The target is an NAD(P)H-dependent oxidoreductase from a Chloroflexia bacterium: MVTVYRVAGIVGSLRAGSYNRALFRAAVSLLPERLQIVEAPILDVPLFNQDVEDAGDPPAVAGMRQAIESADGVLIFCPEYNAGIPGVLKNALDWASRAHDRQRVLSEKPVGIMGASDGRFGTMRSQLGMRALLSHLGMRMMPKPDVMIAQVETLVDDHGNLTDEKTRERIRDHLVAFHRWIDVFATAEPGKE

The starting binder is a 63-residue miniprotein: GLQDIFDEINYYYENPEEFTDQNKEDILDATAKYFDENGVDDDEQDKIKHEMFDLFLYIILHR

Backbone model:
Amino acid sequence: MVTVYRVAGIVGSLRAGSYNRALFRAAVSLLPERLQIVEAPILDVPLFNQDVEDAGDPPAVAGMRQAIESADGVLIFCPEYNAGIPGVLKNALDWASRAHDRQRVLSEKPVGIMGASDGRFGTMRSQLGMRALLSHLGMRMMPKPDVMIAQVETLVDDHGNLTDEKTRERIRDHLVAFHRWIDVFATAEPGKE
Amino acid sequence: GLQDIFDEINYYYENPEEFTDQNKEDILDATAKYFDENGVDDDEQDKIKHEMFDLFLYIILHR
Repeated sequence: MVTVYRVAGIVGSLRAGSYNRALFRAAVSLLPERLQIVEAPILDVPLFNQDVEDAGDPPAVAGMRQAIESADGVLIFCPEYNAGIPGVLKNALDWASRAHDRQRVLSEKPVGIMGASDGRFGTMRSQLGMRALLSHLGMRMMPKPDVMIAQVETLVDDHGNLTDEKTRERIRDHLVAFHRWIDVFATAEPGKE
Repeated sequence: GLQDIFDEINYYYENPEEFTDQNKEDILDATAKYFDENGVDDDEQDKIKHEMFDLFLYIILHR
């Protein structure tokens, strides 16, 4: 009756206390009724090495790729290190971008980005780079609304949870928009298997 | 002021091949200084940041 879309969530940092982990938790708590997030974990994804790929995808890579393949869309929780995309996140996307038996799990997949940092401009710089990368990979980048959370240390409680209501409203609006974004592509090509 | 900041961004909008990472950082630094010196509230800062993001994205994708 009502279409529920599954989203693969990629948290672009490994440490448990990261602000982008907190952003992910907030997104999960604010999901609209018809959207679900399942994390595509990157913790155990090794550095990309074609010798490793030639021997067969490591289990963590295979698991991440399967989570993306089975998802209706991808949400990336993108930190910013050195004005750019974090290395661990870039590495995960490099693995996910590989074609296996002509299968490209990222191509044409709807994608949204959120980011949080303690800087003045949030993750603006890394998101600018990320949009160029995702476009190159052929993903369906949602153009609006943006979530670039600045000075995030002022927006979390003593437990590290994002509690600022204006910030939570922007996250909620992004998730609602992302459900609509996925729906555009899911309904435009009827009969697809 | 703010007008001067956006005049510079608009120059790069019309001349995207001239835009560098250093130009971006200089503009962001000037913007942060403007926010501090003028006591710009959070909602207005957010609006300005999102406008800058859209313009920067256009410039980067067309250079």

The site on the target combines a helical stretch bearing Met124, Arg125, Gln127, Leu128 and Arg131 with loop residues Arg120, Phe121, Lys144 and Asp146. Met148 lies on a strand, and Lys166 and Arg170 on another helix. The binder presents its second and third helices to this mixture of nonpolar and mostly positive side chains.

All structures and outcomes here are computed by a structural model, plausible but untested by experiment. Each step makes one substitution in the incumbent, the best binder so far, and is judged against it.

## Step 1: K49S

K49S is predicted to destabilize the complex severely. In the starting binder, Lys49 of the third helix hydrogen-bonds to the backbone of the target's Arg120 and lies against Phe121. With serine there, no reliable binding arrangement emerges. The short side chain probably cannot reproduce these contacts, and this particular design seems unable to spare them. Lys49 stays.

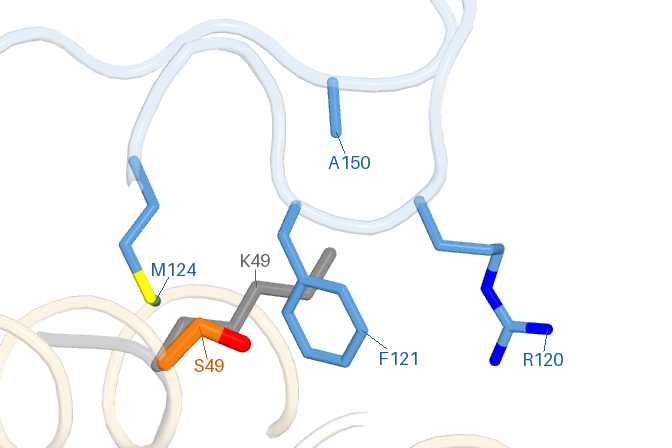
K49S overlaid on the earlier design's pose, with the old side chain in gray, the new one in orange, and target residues Arg120, Phe121, Met124 and Ala150 in blue. These views use one predicted model apiece and draw its polar contacts as dashes; the text counts only contacts that most of the models share.

## Step 2: E51Y

With E51Y, predicted affinity falls. Glu51, also on the binder's third helix, has no lasting contact with the target, yet the tyrosine variant cannot be placed on the site with confidence. The contacts do not explain the loss, and the substitution is dropped.

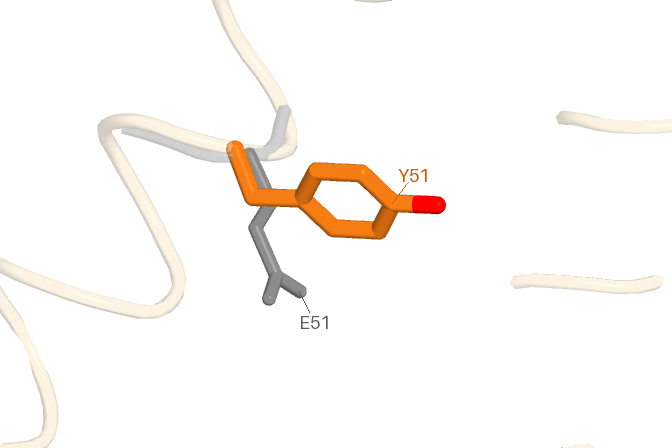
E51Y overlaid on the earlier design's pose, with no target residue near enough to draw.

## Step 3: D46Y

D46Y is predicted to stabilize the complex. The binder's Asp46 forms a salt bridge with the target's Arg170. Tyr46 instead rests against that arginine and hydrogen-bonds to the backbone of the target's Asp146. An aromatic ring is a good partner for arginine, and the hydroxyl adds polar reach, so the two interactions together plausibly outweigh an exposed ion pair. This variant becomes the incumbent.

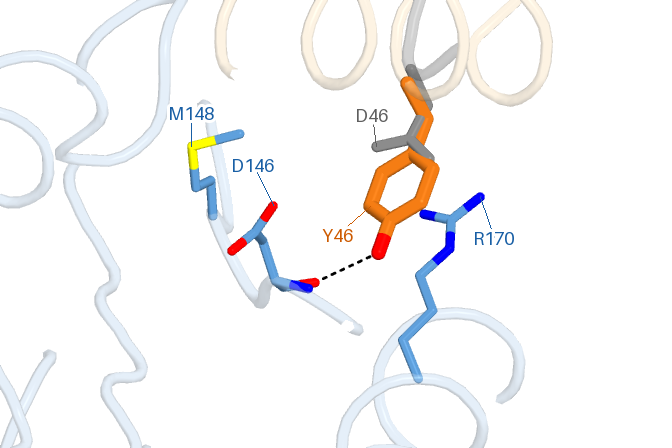
D46Y shown with target residues Asp146, Met148 and Arg170.

## Step 4: L28A

Predicted affinity is much lower with L28A. Leu28, on the binder's second helix, fits against the target's Phe121 and Arg125, whereas the alanine variant has no dependable pose. A methyl group presumably covers too little of the phenyl ring and the arginine's hydrocarbon stem. Leu28 is retained.

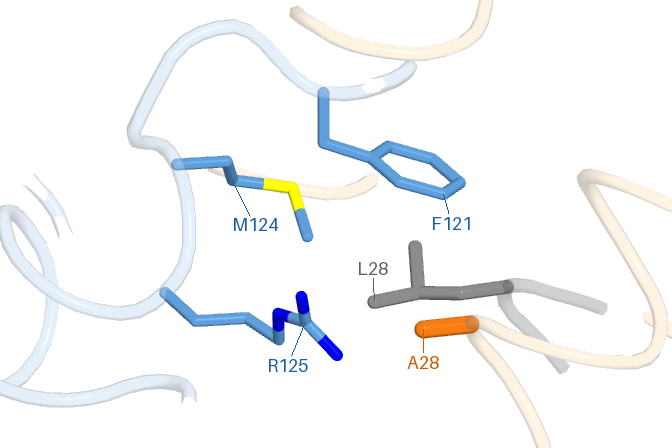
L28A shown with target residues Phe121, Met124 and Arg125.

## Step 5: K49Y

K49Y is far inferior by the score. In the incumbent, the binder's Lys49 bonds to the backbone of Arg120 and lies along Phe121 and Met124 of the target. With tyrosine, the model settles on no convincing complex. A broad, rigid ring may not fit where a slender, flexible chain does, and the incumbent stands.

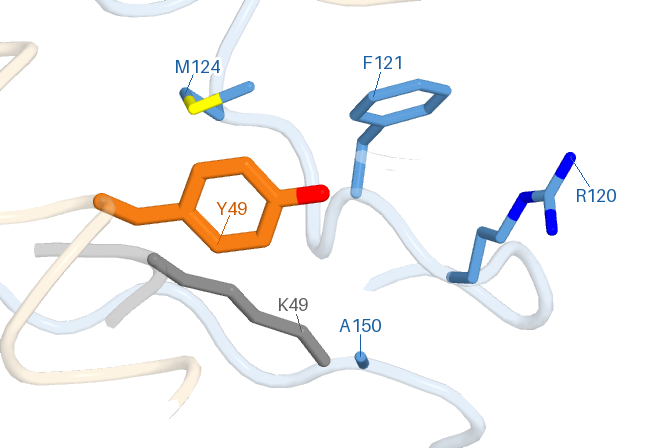
K49Y shown with target residues Arg120, Phe121, Met124 and Ala150.

## Step 6: F53W

F53W is predicted to be strongly deleterious. The binder's Phe53 sits at the center of the interface, surrounded by the target's Met124, Gln127, Leu128, Arg131, Asp146 and Met148. Tryptophan leaves the binding mode uncertain. So enclosed a position probably has no room for the larger indole, and phenylalanine is kept.

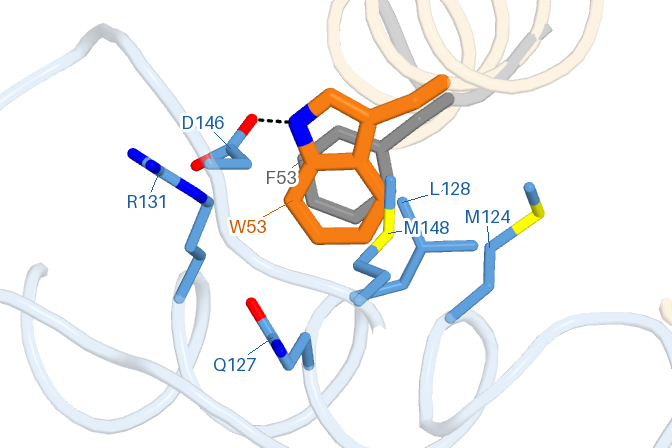
F53W shown with target residues Met124, Gln127, Leu128, Arg131, Asp146 and Met148.

## Step 7: L57F

Predicted affinity falls steeply with L57F. One helical turn beyond Phe53, the binder's Leu57 nestles against the target's Leu128 and Arg131. The phenylalanine variant finds no trustworthy placement. Both side chains are hydrophobic, which suggests that size and shape decide the matter. The substitution is discarded.

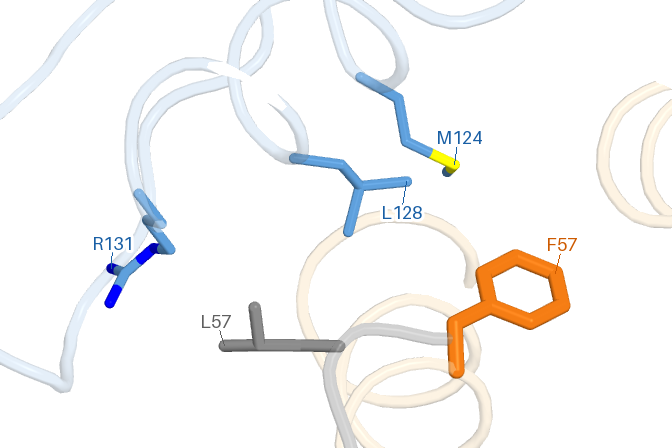
L57F overlaid on the earlier design's pose, with target residues Met124, Leu128 and Arg131.

## Step 8: H50R

H50R is predicted to destabilize the complex. His50, on the binder's third helix, rests on the target's Asp146 and Met148, while arginine only grazes these residues and Pro145. No salt bridge to Asp146 appears despite the opposite charges. The long side chain may be awkward to accommodate, and its charge may be unwelcome near the target's Lys144. The incumbent is unchanged.

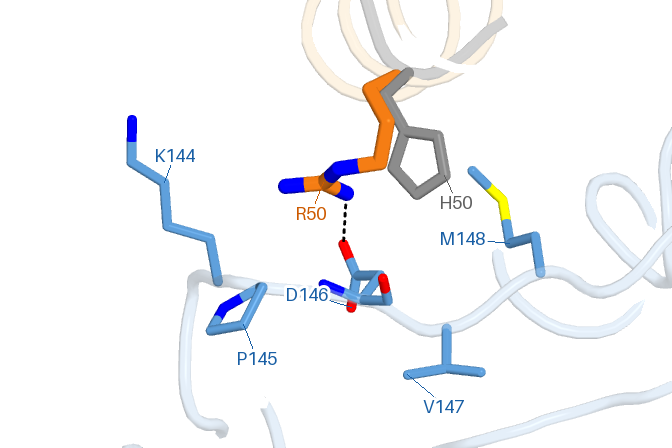
H50R shown with target residues Lys144, Pro145, Asp146, Val147 and Met148.

## Step 9: H50S

H50S is superior by the score. The binder gives up the histidine's packing on Asp146 and Met148, and Ser50 hydrogen-bonds to the target's Lys144 and Asp146. A hydroxyl can both donate and accept hydrogen bonds, which suits this polar loop. Together with the arginine result, this suggests a position best filled by a small polar group. Ser50 joins Tyr46 in the incumbent.

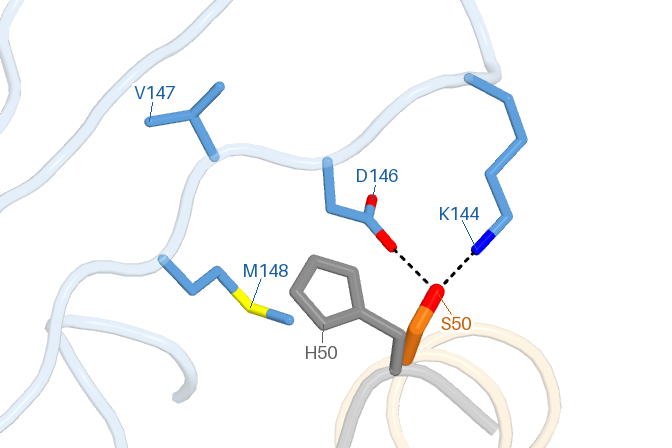
H50S shown with target residues Lys144, Asp146, Val147 and Met148.

## Step 10: K49P

With K49P, predicted affinity is far lower. The binder's Lys49 still bonds to the target's Arg120 backbone and touches Phe121 and Met124, but the proline variant yields no credible pose. Proline lacks the amide hydrogen needed within a helix, so it probably distorts the helix that carries much of the interface. It is not adopted.

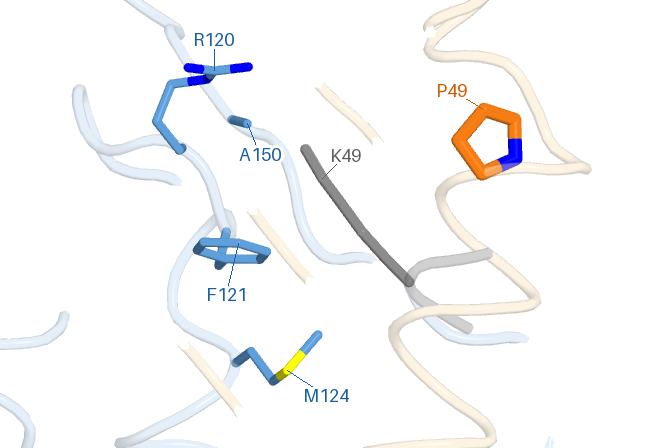
K49P overlaid on the earlier design's pose, with target residues Arg120, Phe121, Met124 and Ala150.

## Step 11: K49S

K49S, made now alongside Tyr46 and Ser50, is predicted to be beneficial. The lysine's hydrogen bond to the target's Arg120 is lost, and Ser49 merely brushes Phe121, Met124 and Met148. Three contacts appear elsewhere, however: the binder's Leu28 meets Met124, Ala32 meets Arg120, and Tyr46 meets Met148. Removing the long side chain seems to let the surfaces settle closer together.

The same substitution is strongly unfavorable in step 1. Tyr46 and Ser50 may now secure the binder well enough to make the lysine dispensable, although the comparison cannot separate their contributions. The variant with all three substitutions becomes the incumbent.

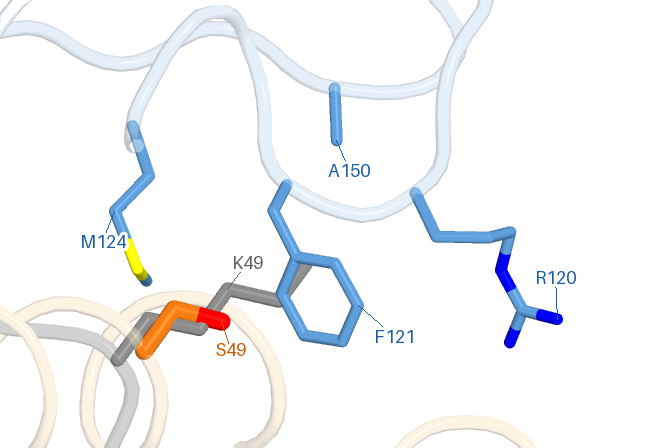
K49S shown with target residues Arg120, Phe121, Met124 and Ala150.

## Step 12: F35W

F35W is inferior by the score. Phe35, on the binder's second helix, only skims the target's Arg120 and Phe121. Trp35 makes fuller contact with Phe121, and the binder's Phe53 picks up the target's Asp146, but all three contacts gained in step 11 vanish. The larger ring may prop the surfaces apart, making a local gain at the expense of overall fit. Phe35 remains.

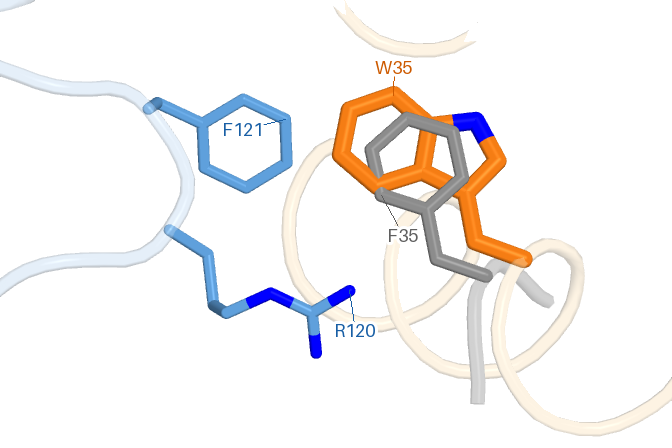
F35W shown with target residues Arg120 and Phe121.

## Step 13: D42E

D42E lowers predicted affinity. Asp42, on the binder's third helix, has no persistent partner on the target. The longer glutamate reaches the target's Arg170 and forms a salt bridge, while the binder's Tyr46 loses its packing on Met148. As in step 3, an ion pair with Arg170 appears to be worth less than a well-seated tyrosine. Asp42 is kept.

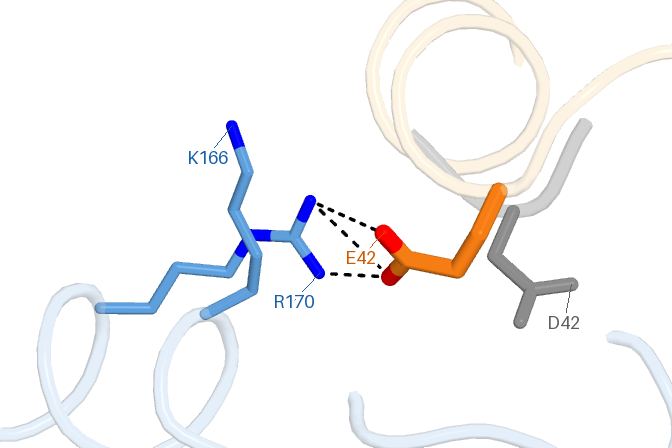
D42E shown with target residues Lys166 and Arg170.

## Step 14: L28Q

L28Q is predicted to destabilize the complex greatly. The binder's Leu28 now touches the target's Phe121, Met124 and Arg125, and with glutamine the model loses confidence in the pose. Glutamine is close to leucine in size but ends in a polar amide. Read with L28A, the result implies that the position needs both bulk and nonpolar character, and leucine stays.

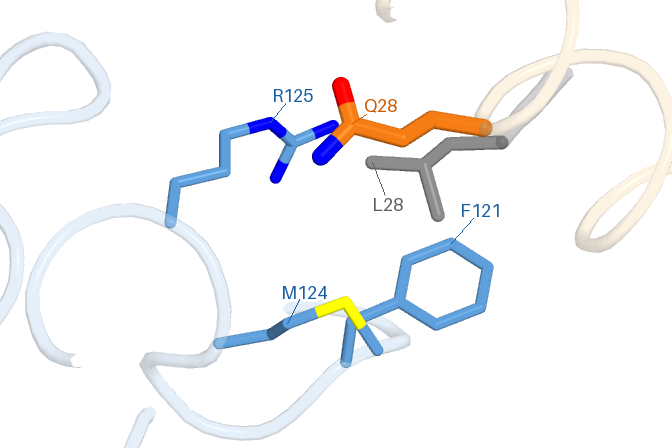
L28Q overlaid on the earlier design's pose, with target residues Phe121, Met124 and Arg125.

## Step 15: L55K

L55K is predicted to be neutral. Although position 55 lies on the binder's third helix among interface residues, neither leucine nor lysine makes steady contact with the target, which probably explains why an added charge matters so little. The incumbent keeps Leu55.

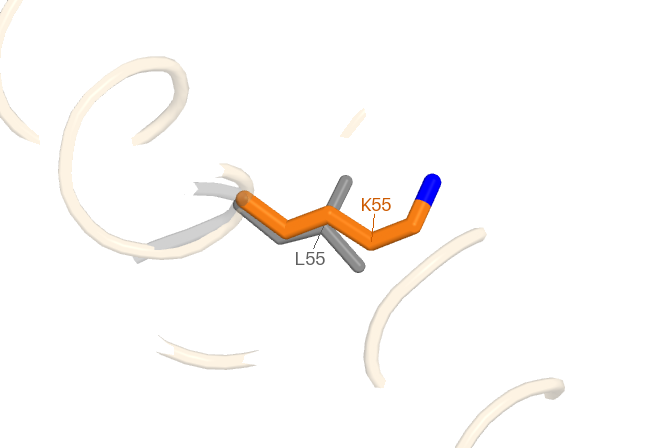
L55K, with no target residue close enough to be shown.

## Step 16: A32I

Predicted affinity drops sharply with A32I. Ala32, on the binder's second helix, lies against the target's Arg120 and Phe121. Isoleucine keeps the contact with Phe121 but loses the one with Arg120. Its branched side chain is probably too bulky for so close an approach, and alanine is retained.

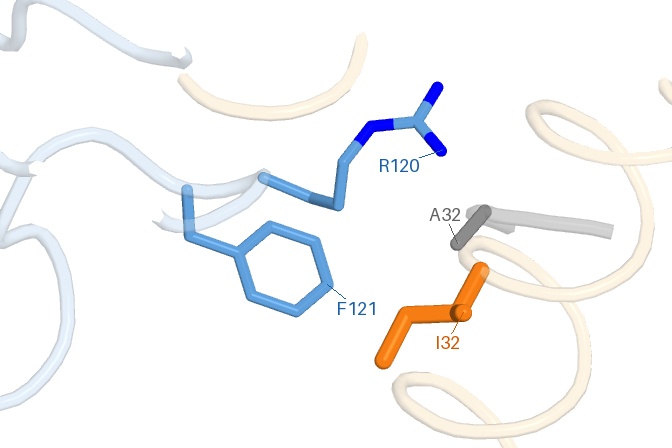
A32I shown with target residues Arg120 and Phe121.

## Step 17: D4E

D4E leaves predicted affinity essentially unchanged. The substitution preserves the charge at a position on the binder's first helix where neither side chain engages the target. It is not carried forward.

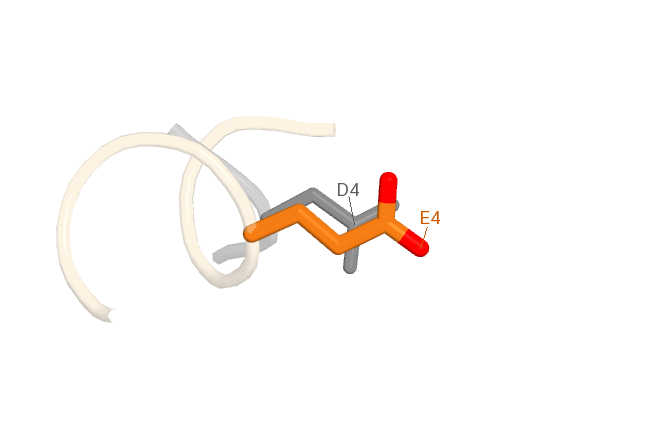
D4E, with no target residue within drawing range.

## Step 18: E18Q

E18Q is about level with the incumbent by the score. Glu18 lies in a binder loop, and neither it nor glutamine holds a contact with the target. Its charge seems to matter little, and the incumbent stands.

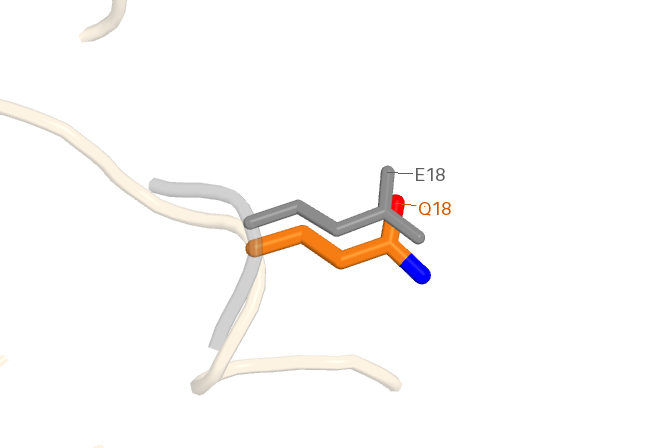
E18Q, with no target residue near enough to appear.

## The resulting complex

The best design overall is the variant from step 11, carrying D46Y, K49S and H50S: GLQDIFDEINYYYENPEEFTDQNKEDILDATAKYFDENGVDDDEQYKISSEMFDLFLYIILHR

It is far superior to the starting binder by the score, and its interface is predicted with confidence.

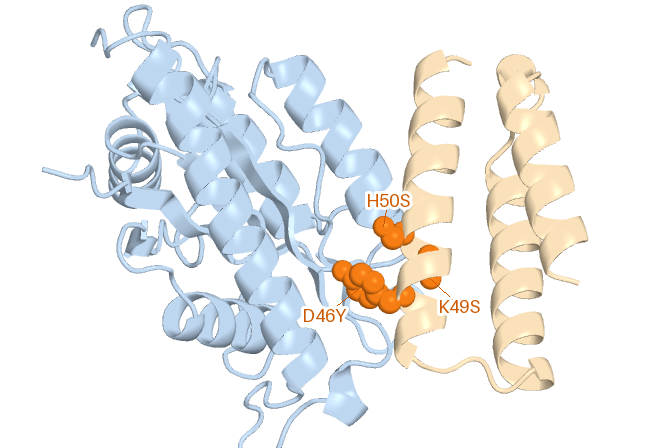
The whole final complex, with the target in pale blue, the binder in pale orange, and the side chains that differ from the start as orange spheres.

## What the target asks of a binder

The predictions favor a closely fitted hydrophobic center. The binder's Phe53, Phe56, Leu57 and Ile60 gather around the target's Leu128, with the two phenylalanines also covering Met124. On the second helix, Leu28, Thr31 and Ala32 meet the target's Phe121. Among the residues tried, the model prefers phenylalanine at 53, leucine at 57 and 28, and alanine at 32.

Beside this center, the predictions favor tyrosine at binder position 46, lying against the target's Met148 and Arg170 and hydrogen-bonding to the backbone of Asp146 and Met148. Position 50 does best with a small polar side chain that bonds to Lys144 and Asp146. Serine at 49 is favored once both are in place, but not in the starting binder.

Around the rim, acidic binder residues pair with the target's positive charges: Glu25 with Arg125, Asp36 with Arg120, Asp43 with Lys166 and Arg170, and Asp54 with Lys144, though Asp54 also sits near the like-charged Asp146. These pairs are modelled, but no step tests them individually.

The predictions argue against extra bulk at binder positions 32, 35, 53 and 57, a small or polar residue at 28, tyrosine or proline at 49, arginine at 50, and tyrosine at 51. They also disfavor adding a contact, even a salt bridge, that costs existing packing.